The starting design is a 71-residue minibinder that lays two helices across the strands of its target, a DUF296 domain-containing protein from Streptomyces.

Target sequence: MLTIEIPQDVEMMGRLTEELERRGVRDGAIASVIGAVDECTVSTMPRGDASSDVLRTYTDPLEMFGSGEVRDGVPHVHAVFGTADGSAVAGHVHAATARTWFVRVYVIPSA

Starting binder: SDDDDDDDDRRAAFRRLFRQQMQLIDRQGRQFGASAADVREIKSAMAQQMLRVMRRAGVDDTDYFRAFFNQ

This is the structural model for those sequences.
Amino acid sequence: MLTIEIPQDVEMMGRLTEELERRGVRDGAIASVIGAVDECTVSTMPRGDASSDVLRTYTDPLEMFGSGEVRDGVPHVHAVFGTADGSAVAGHVHAATARTWFVRVYVIPSA
Amino acid sequence: SDDDDDDDDRRAAFRRLFRQQMQLIDRQGRQFGASAADVREIKSAMAQQMLRVMRRAGVDDTDYFRAFFNQ
């Protein structure tokens, strides 16, 4: 198991990609993504249309949890974010940045 | 709607998602050969964070998650 810490003011998907390459992880499970971010961009597919994405960017502090996989060195993360107004937002994570907290990623590499 | 029914629906949805995430972590641990200790650490971290997300979203179900940790 690997634990990857994403520091403040660093975009997590880009840093995660760099760390996976540096550690030689091509395939595996992203078993847990935890933390809080102050900015994120997520996408969803419209119901019944897997060929298009709806992108949304949030600039509020958000607690999150997520999971996913590494395929051919590329991380894929889906996450759920809690919003201050009592809602939850979910989607495929394109970008996320912590400014006041951190993000920690637990990875189980393929053998 | 923003009533008690919405809160009950969200709580039920989070409980289902929690069970699914725990099962997924167990499956990933078996598939990729993680130790039992590693799987427990990952599940603990996920469960604590899921509780934080629920509270941020205005849904309090702390007793349910405590029962999971005390099993």
């Amino acid at each position: 198991m690997l634990t990857i810490e994403i520091p403040q003011d660093v975009e997590m998907m880009g840093r995660l990609t760099e760390e996976l390459e540096r550690r030689g992880v091509r395939d595996g499970a992203i078993a847990s993504v935890i933390g809080a971010v102050d900015e994120c961009t997520v996408s969803t597919m419209p119901r019944g249309d897997a060929s298009s994405d709806v992108l949304r960017t949030y600039t509020d502090p958000l607690e999150m949890f997520g999971s996913g996989e590494v395929r051919d060195g590329v991380p894929h993360v889906h996450a759920v974010f809690g919003t201050a107004d009592g809602s939850a937002v979910a989607g495929h994570v394109h970008a996320a940045t912590a400014r006041t907290w951190f993000v920690r990623v637990y990875v189980i590499p393929s053998a | 709607s923003d009533d008690d029914d919405d809160d009950d629906d969200r709580r039920a949805a989070f409980r289902r998602l929690f069970r699914q995430q725990m099962q997924l972590i167990d499956r990933q641990g078996r598939q990729f050969g993680a130790s039992a200790a590693d799987v427990r650490e990952i599940k603990s971290a996920m469960a604590q964070q899921m509780l934080r997300v629920m509270r941020r979203a205005g849904v309090d179900d702390t007793d349910y998650f405590r029962a999971f940790f005390n099993q």

Binder helix 2 makes most of the contacts. Ile42 sits against target Met1, Ala31, Tyr106 and Ile108, while Met46, Met50 and Val53 gather around target Phe65. Gln49 hydrogen-bonds to the target's Glu63 and the backbone of Gly35 and Met64. From helix 1, Leu17 meets target Phe65 and Phe32 covers target Ala29 and Ile108. All structures and binding effects here, however believable, are computed rather than measured.

## Round 1: positions 38, 42 and 53

What does D38R/I42E/V53L do to helix 2?

Result: The predicted effect is strongly negative. The model cannot place the variant reliably. Glu42 brings charge to the largely nonpolar target patch that Ile42 occupied, a plausible cost, but the changes beside target Met1 (Arg38) and Phe65 (Leu53) may also matter.

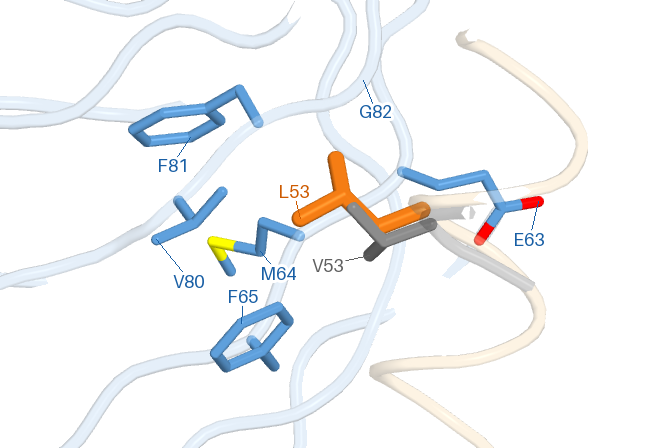
V53L, laid onto the earlier pose, near target Glu63, Met64 and Phe65, with the old side chain gray, the new one orange and target residues blue. Throughout, dashed lines are the polar contacts of just the one model drawn; the text follows the consensus of the predictions, so the two can differ.

## Round 2: position 42

How does I42F, an aromatic substitution, fare?

Result: It is far less likely to bind, by the model, and no dependable pose emerges. Ile42 fits among target Met1, Ala31, Tyr106 and Ile108. Phenylalanine is also hydrophobic, so the trouble is probably size or shape.

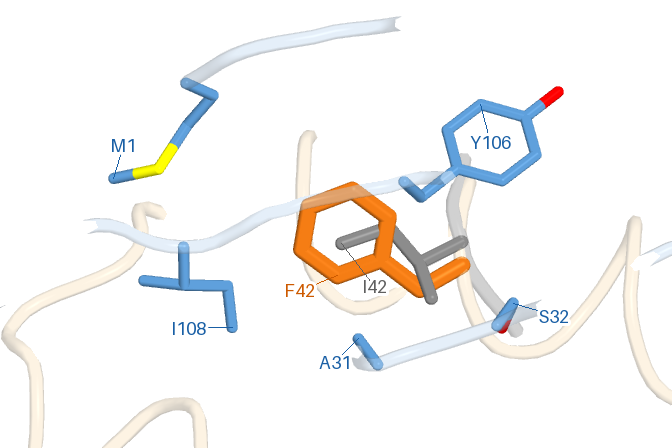
I42F with target Met1, Ala31, Tyr106 and Ile108.

## Round 3: position 45

What follows from A45L?

Result: The mutation is predicted to be highly deleterious. Ala45 rests against target Tyr106, whereas the leucine variant has no trustworthy placement. Its branched side chain may sit awkwardly there, though no modelled contacts confirm this.

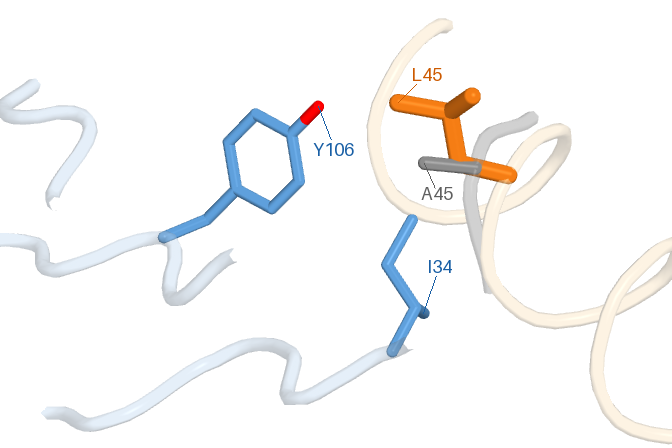
A45L with target Ile34 and Tyr106.

## Round 4: position 25

How does I25Q, in helix 1, compare?

Result: It underperforms in silico. Ile25 only grazes target Ala31, while glutamine hydrogen-bonds to that residue's backbone, and binder Ala57 gains contact with target Ala88. These gains do not explain the decline; perhaps the bond fails to repay the removal of water from a polar group.

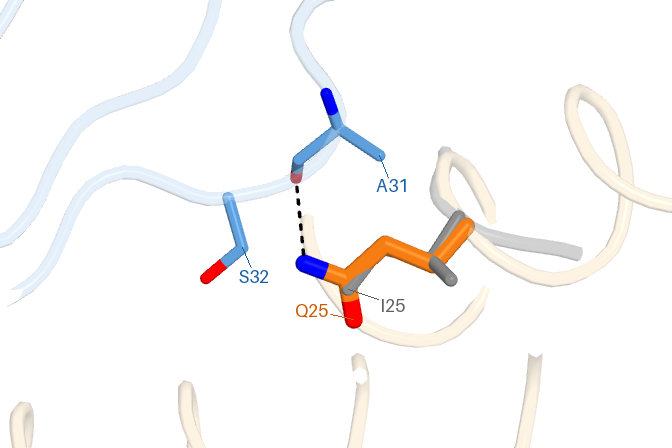
I25Q with target Ala31 and Ser32.

## Round 5: position 46

What happens with the shorter, polar side chain of M46N?

Result: The predicted effect is negative. Met46 lies against target Ser32 and Phe65. Asparagine hydrogen-bonds to Ser32 but gives up Phe65, suggesting that nonpolar cover for the ring is worth more.

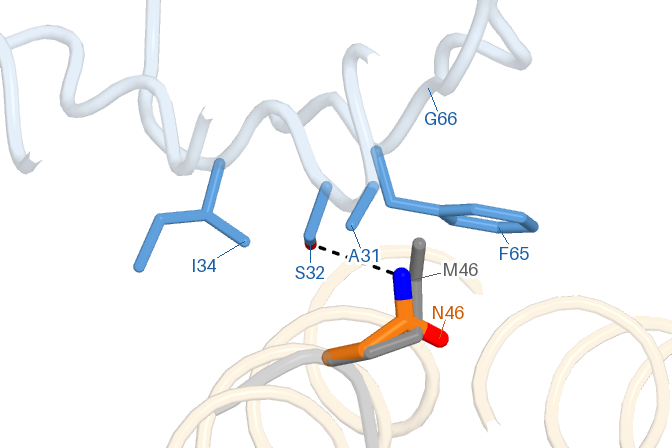
M46N with target Ser32 and Phe65.

## Round 6: positions 10, 45 and 53

Where does R10N/A45F/V53Y leave the design?

Result: It is less likely to bind, by the model. Asn10 hydrogen-bonds to target Ser87. Phe45 reaches target Ile34, Phe102 and Arg104 as well as Tyr106, so bulk at 45 can be accommodated. Tyr53 bonds to the backbone of target Thr83 but leaves Met64 and Phe65. Binder Ile42 loses target Ala31 and Ile108, so the new contacts may come at the expense of the original fit.

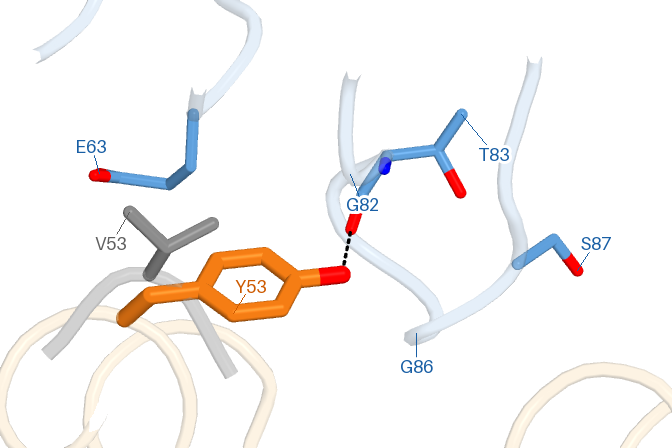
V53Y, with the old binder laid onto the new pose, near target Glu63, Gly82 and Thr83.

## Round 7: positions 10, 17 and 46

What is the effect of R10Q/L17A/M46F?

Result: The trio is predicted to be deleterious. Phe46 keeps methionine's contacts with target Ser32 and Phe65, but neither Gln10 nor Ala17 steadily touches the target. Losing Leu17's contact with target Phe65 could contribute, though no mutation is isolated.

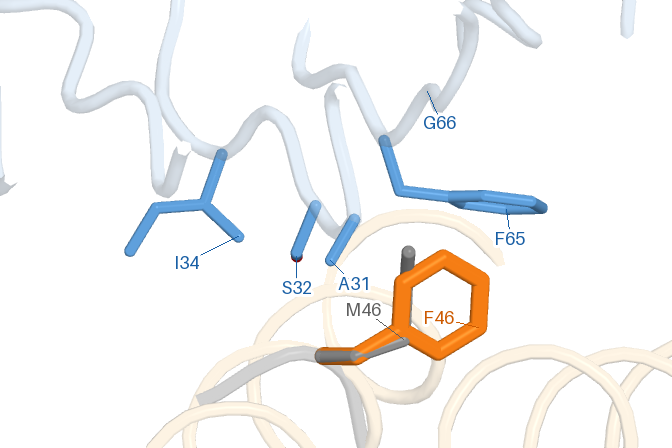
M46F with target Ser32, Ile34 and Phe65.

## Round 8: position 57

What about A57M, toward the end of helix 2?

Result: It outperforms the starting design by a wide margin in silico. Ala57 merely brushes the target, whereas methionine settles against target Gly82, Gly86, Ser87 and Ala88. These small residues leave a shallow surface that a long, flexible side chain can probably mould itself to. This variant becomes the current lead.

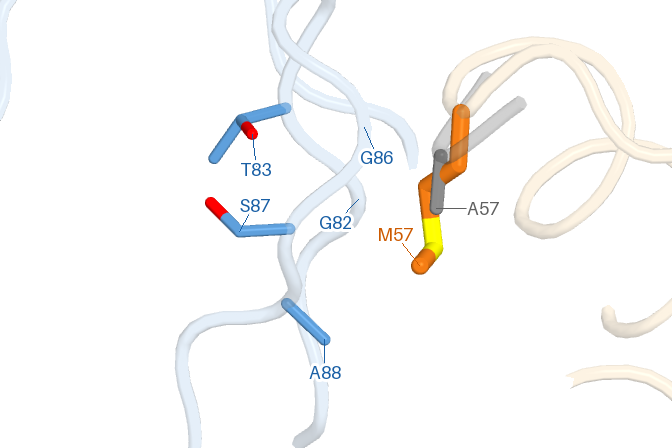
A57M with target Gly82, Gly86, Ser87 and Ala88.

## Round 9: positions 28, 38 and 57

How does Q28K/D38A/M57F compare with the current lead?

Result: It is much less likely to bind, by the model, which finds no convincing pose. A rigid ring may not fit where Met57 does. However, Gln28 on target Ala29 and Ala31 and Asp38 on target Met1 are replaced too, so the cause is uncertain.

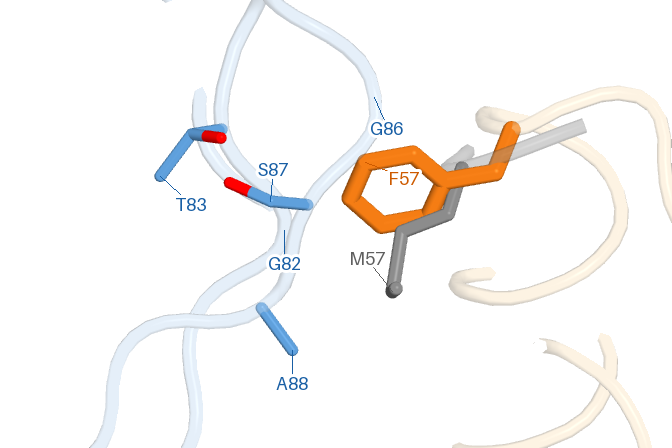
M57F with target Gly82, Gly86, Ser87 and Ala88.

## Round 10: positions 21, 25 and 32

What does Q21L/I25L/F32W do to helix 1?

Result: The predicted effect is sharply negative. Leu21 gains target Phe65, and Leu25 remains only lightly on target Ala31. Trp32 keeps target Ile108 and Ser110 but loses Gly28 and Ala29, while binder Gln28 slips off target Ala31. The larger ring may seat this end less well.

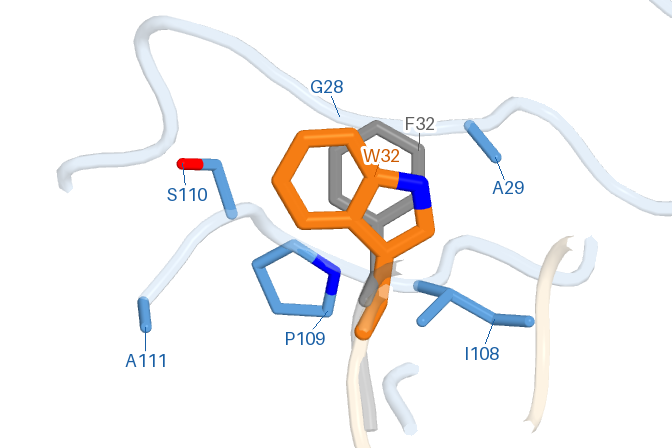
F32W with target Gly28, Ala29, Ile108 and Ser110.

## Round 11: positions 10, 50 and 56

What comes of R10M/M50V/R56F?

Result: The combination is predicted to be beneficial. Both arginines give up hydrogen bonds to the target backbone, Arg10 at Gly86 and Arg56 at Pro61. Met10 hardly touches the target, Val50 retains target Phe65, and Phe56 spreads over target Pro61, Glu63, Gly82, Thr83 and Ala84. Binder Phe14 gains target Val80 and Gln28 bonds to the backbone of target Gly68, although Leu17 leaves target Phe65. Broad ring packing may help, but the credit is shared. All three mutations join Met57 in the current lead.

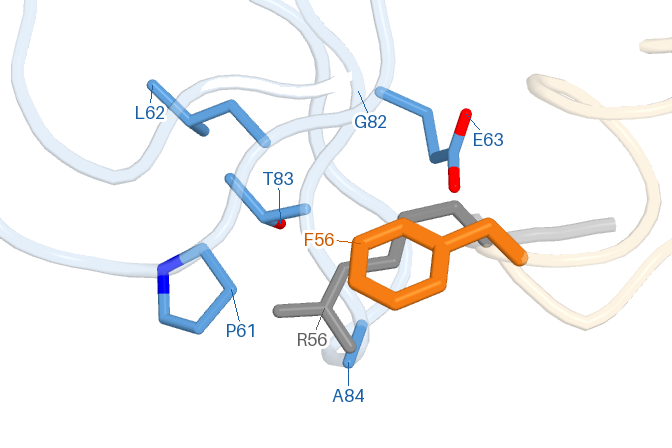
R56F with target Pro61, Glu63, Gly82, Thr83 and Ala84.

## Round 12: positions 50, 53 and 56

How do the larger side chains of V50L/V53I/F56W fare?

Result: They underperform badly in silico. Leu50 and Ile53 keep their predecessors' partners, and Trp56 hydrogen-bonds to the backbone of target Gly82. Yet binder Phe14 loses target Phe65 and Val80, and Gln21 trades its bond to target Ser67 for contact with Phe65. Added bulk on helix 2 may displace helix 1.

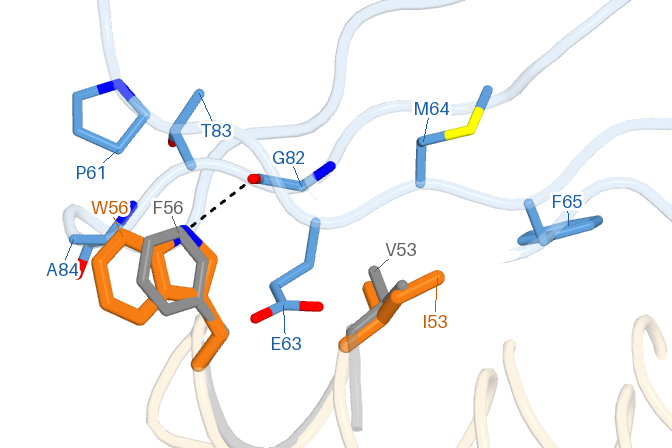
F56W and V53I with target Pro61, Glu63, Phe65 and Gly82.

## Round 13: position 6

What does D6A change?

Result: It is predicted to be neutral. Neither aspartate nor alanine makes lasting target contact from the start of helix 1, which probably explains the indifference. The current lead keeps Asp6.

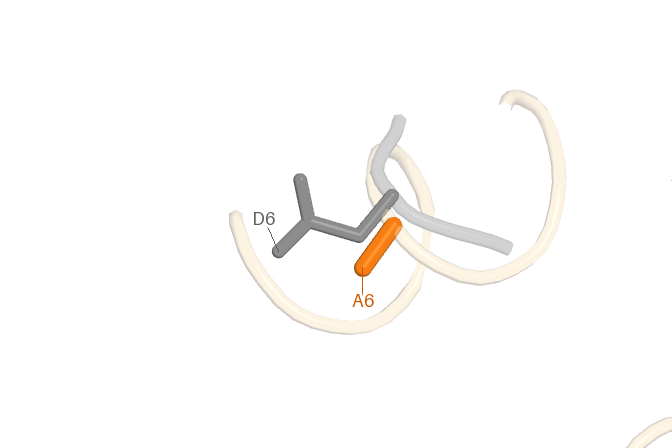
D6A, with no target residue near enough to be drawn.

## Round 14: positions 34, 45 and 56

What is the outcome of the polar set A34E/A45N/F56Q?

Result: The variant is far less likely to bind, by the model. Glu34, in the binder's loop, hydrogen-bonds to the backbone of target Met1, Asn45 to target Tyr106, and Gln56 to the backbone of target Pro61. But position 56 loses target Ala84, binder Phe32 loses target Gly28, and binder Glu41 loses target Tyr106. The new bonds apparently do not offset the altered packing.

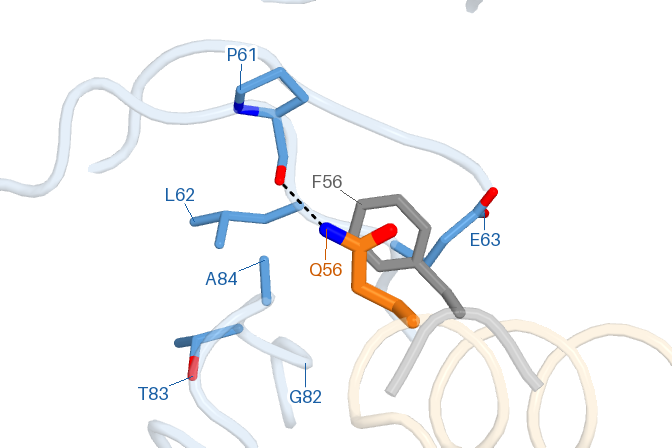
F56Q with target Pro61, Glu63, Gly82 and Thr83.

## Round 15: positions 14, 49 and 53

How does F14W/Q49V/V53K turn out?

Result: It is predicted to be severely deleterious, with no reliable pose. Valine cannot make Gln49's side-chain hydrogen bonds, Lys53 puts charge beside target Phe65, and Trp14 enlarges the ring that met target Phe65 and Val80. Any of these could be responsible.

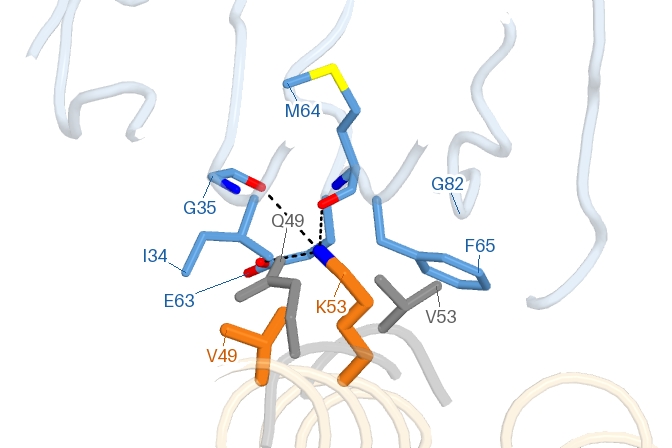
V53K and Q49V with target Gly35, Glu63, Met64 and Phe65.

## Round 16: position 10

What does M10I bring?

Result: It performs about as well as the current lead in silico. Both side chains only skim target Gly86, so their shape probably matters little. Met10 stays.

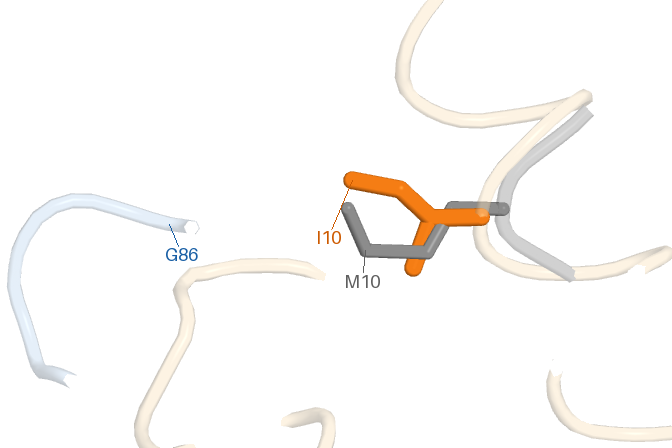
M10I with target Gly86.

## The final design and its target

The best design overall carries R10M/M50V/R56F/A57M. It has a confidently modelled interface and is predicted to be far more likely to bind than the start.

Final binder: SDDDDDDDDMRAAFRRLFRQQMQLIDRQGRQFGASAADVREIKSAMAQQVLRVMRFMGVDDTDYFRAFFNQ

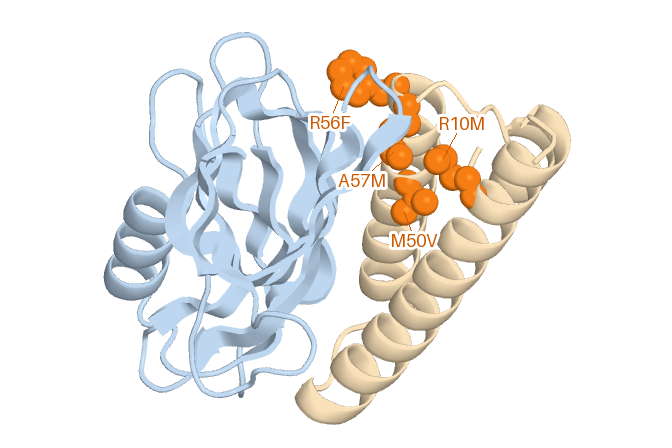
The final complex, with the target pale blue, the binder pale orange and side chains that differ from the start as orange spheres.

The predictions favor close, mostly nonpolar packing along helix 2. The clearest gain is a flexible methionine at binder position 57, over target Gly82 and Gly86 to Ala88. They also favor keeping Ile42 beside target Ile108, Ala45 against target Tyr106, and a hydrophobic residue at 46 on target Phe65.

Other binder preferences rest on combined mutations and are less certain: Phe56 across target Pro61 and Ala84, Val50, Val53 and Phe14 around target Phe65, Phe32 on target Gly28 and Ala29, and Gln49 bonding to the target backbone. Positions 6 and 10 tolerate the single substitutions tried.

The predictions argue against phenylalanine at 42, leucine at 45, and enlarging several well-seated side chains at once. They also disfavor replacing nonpolar residues with polar ones, as at 25 and 46, even when a hydrogen bond results.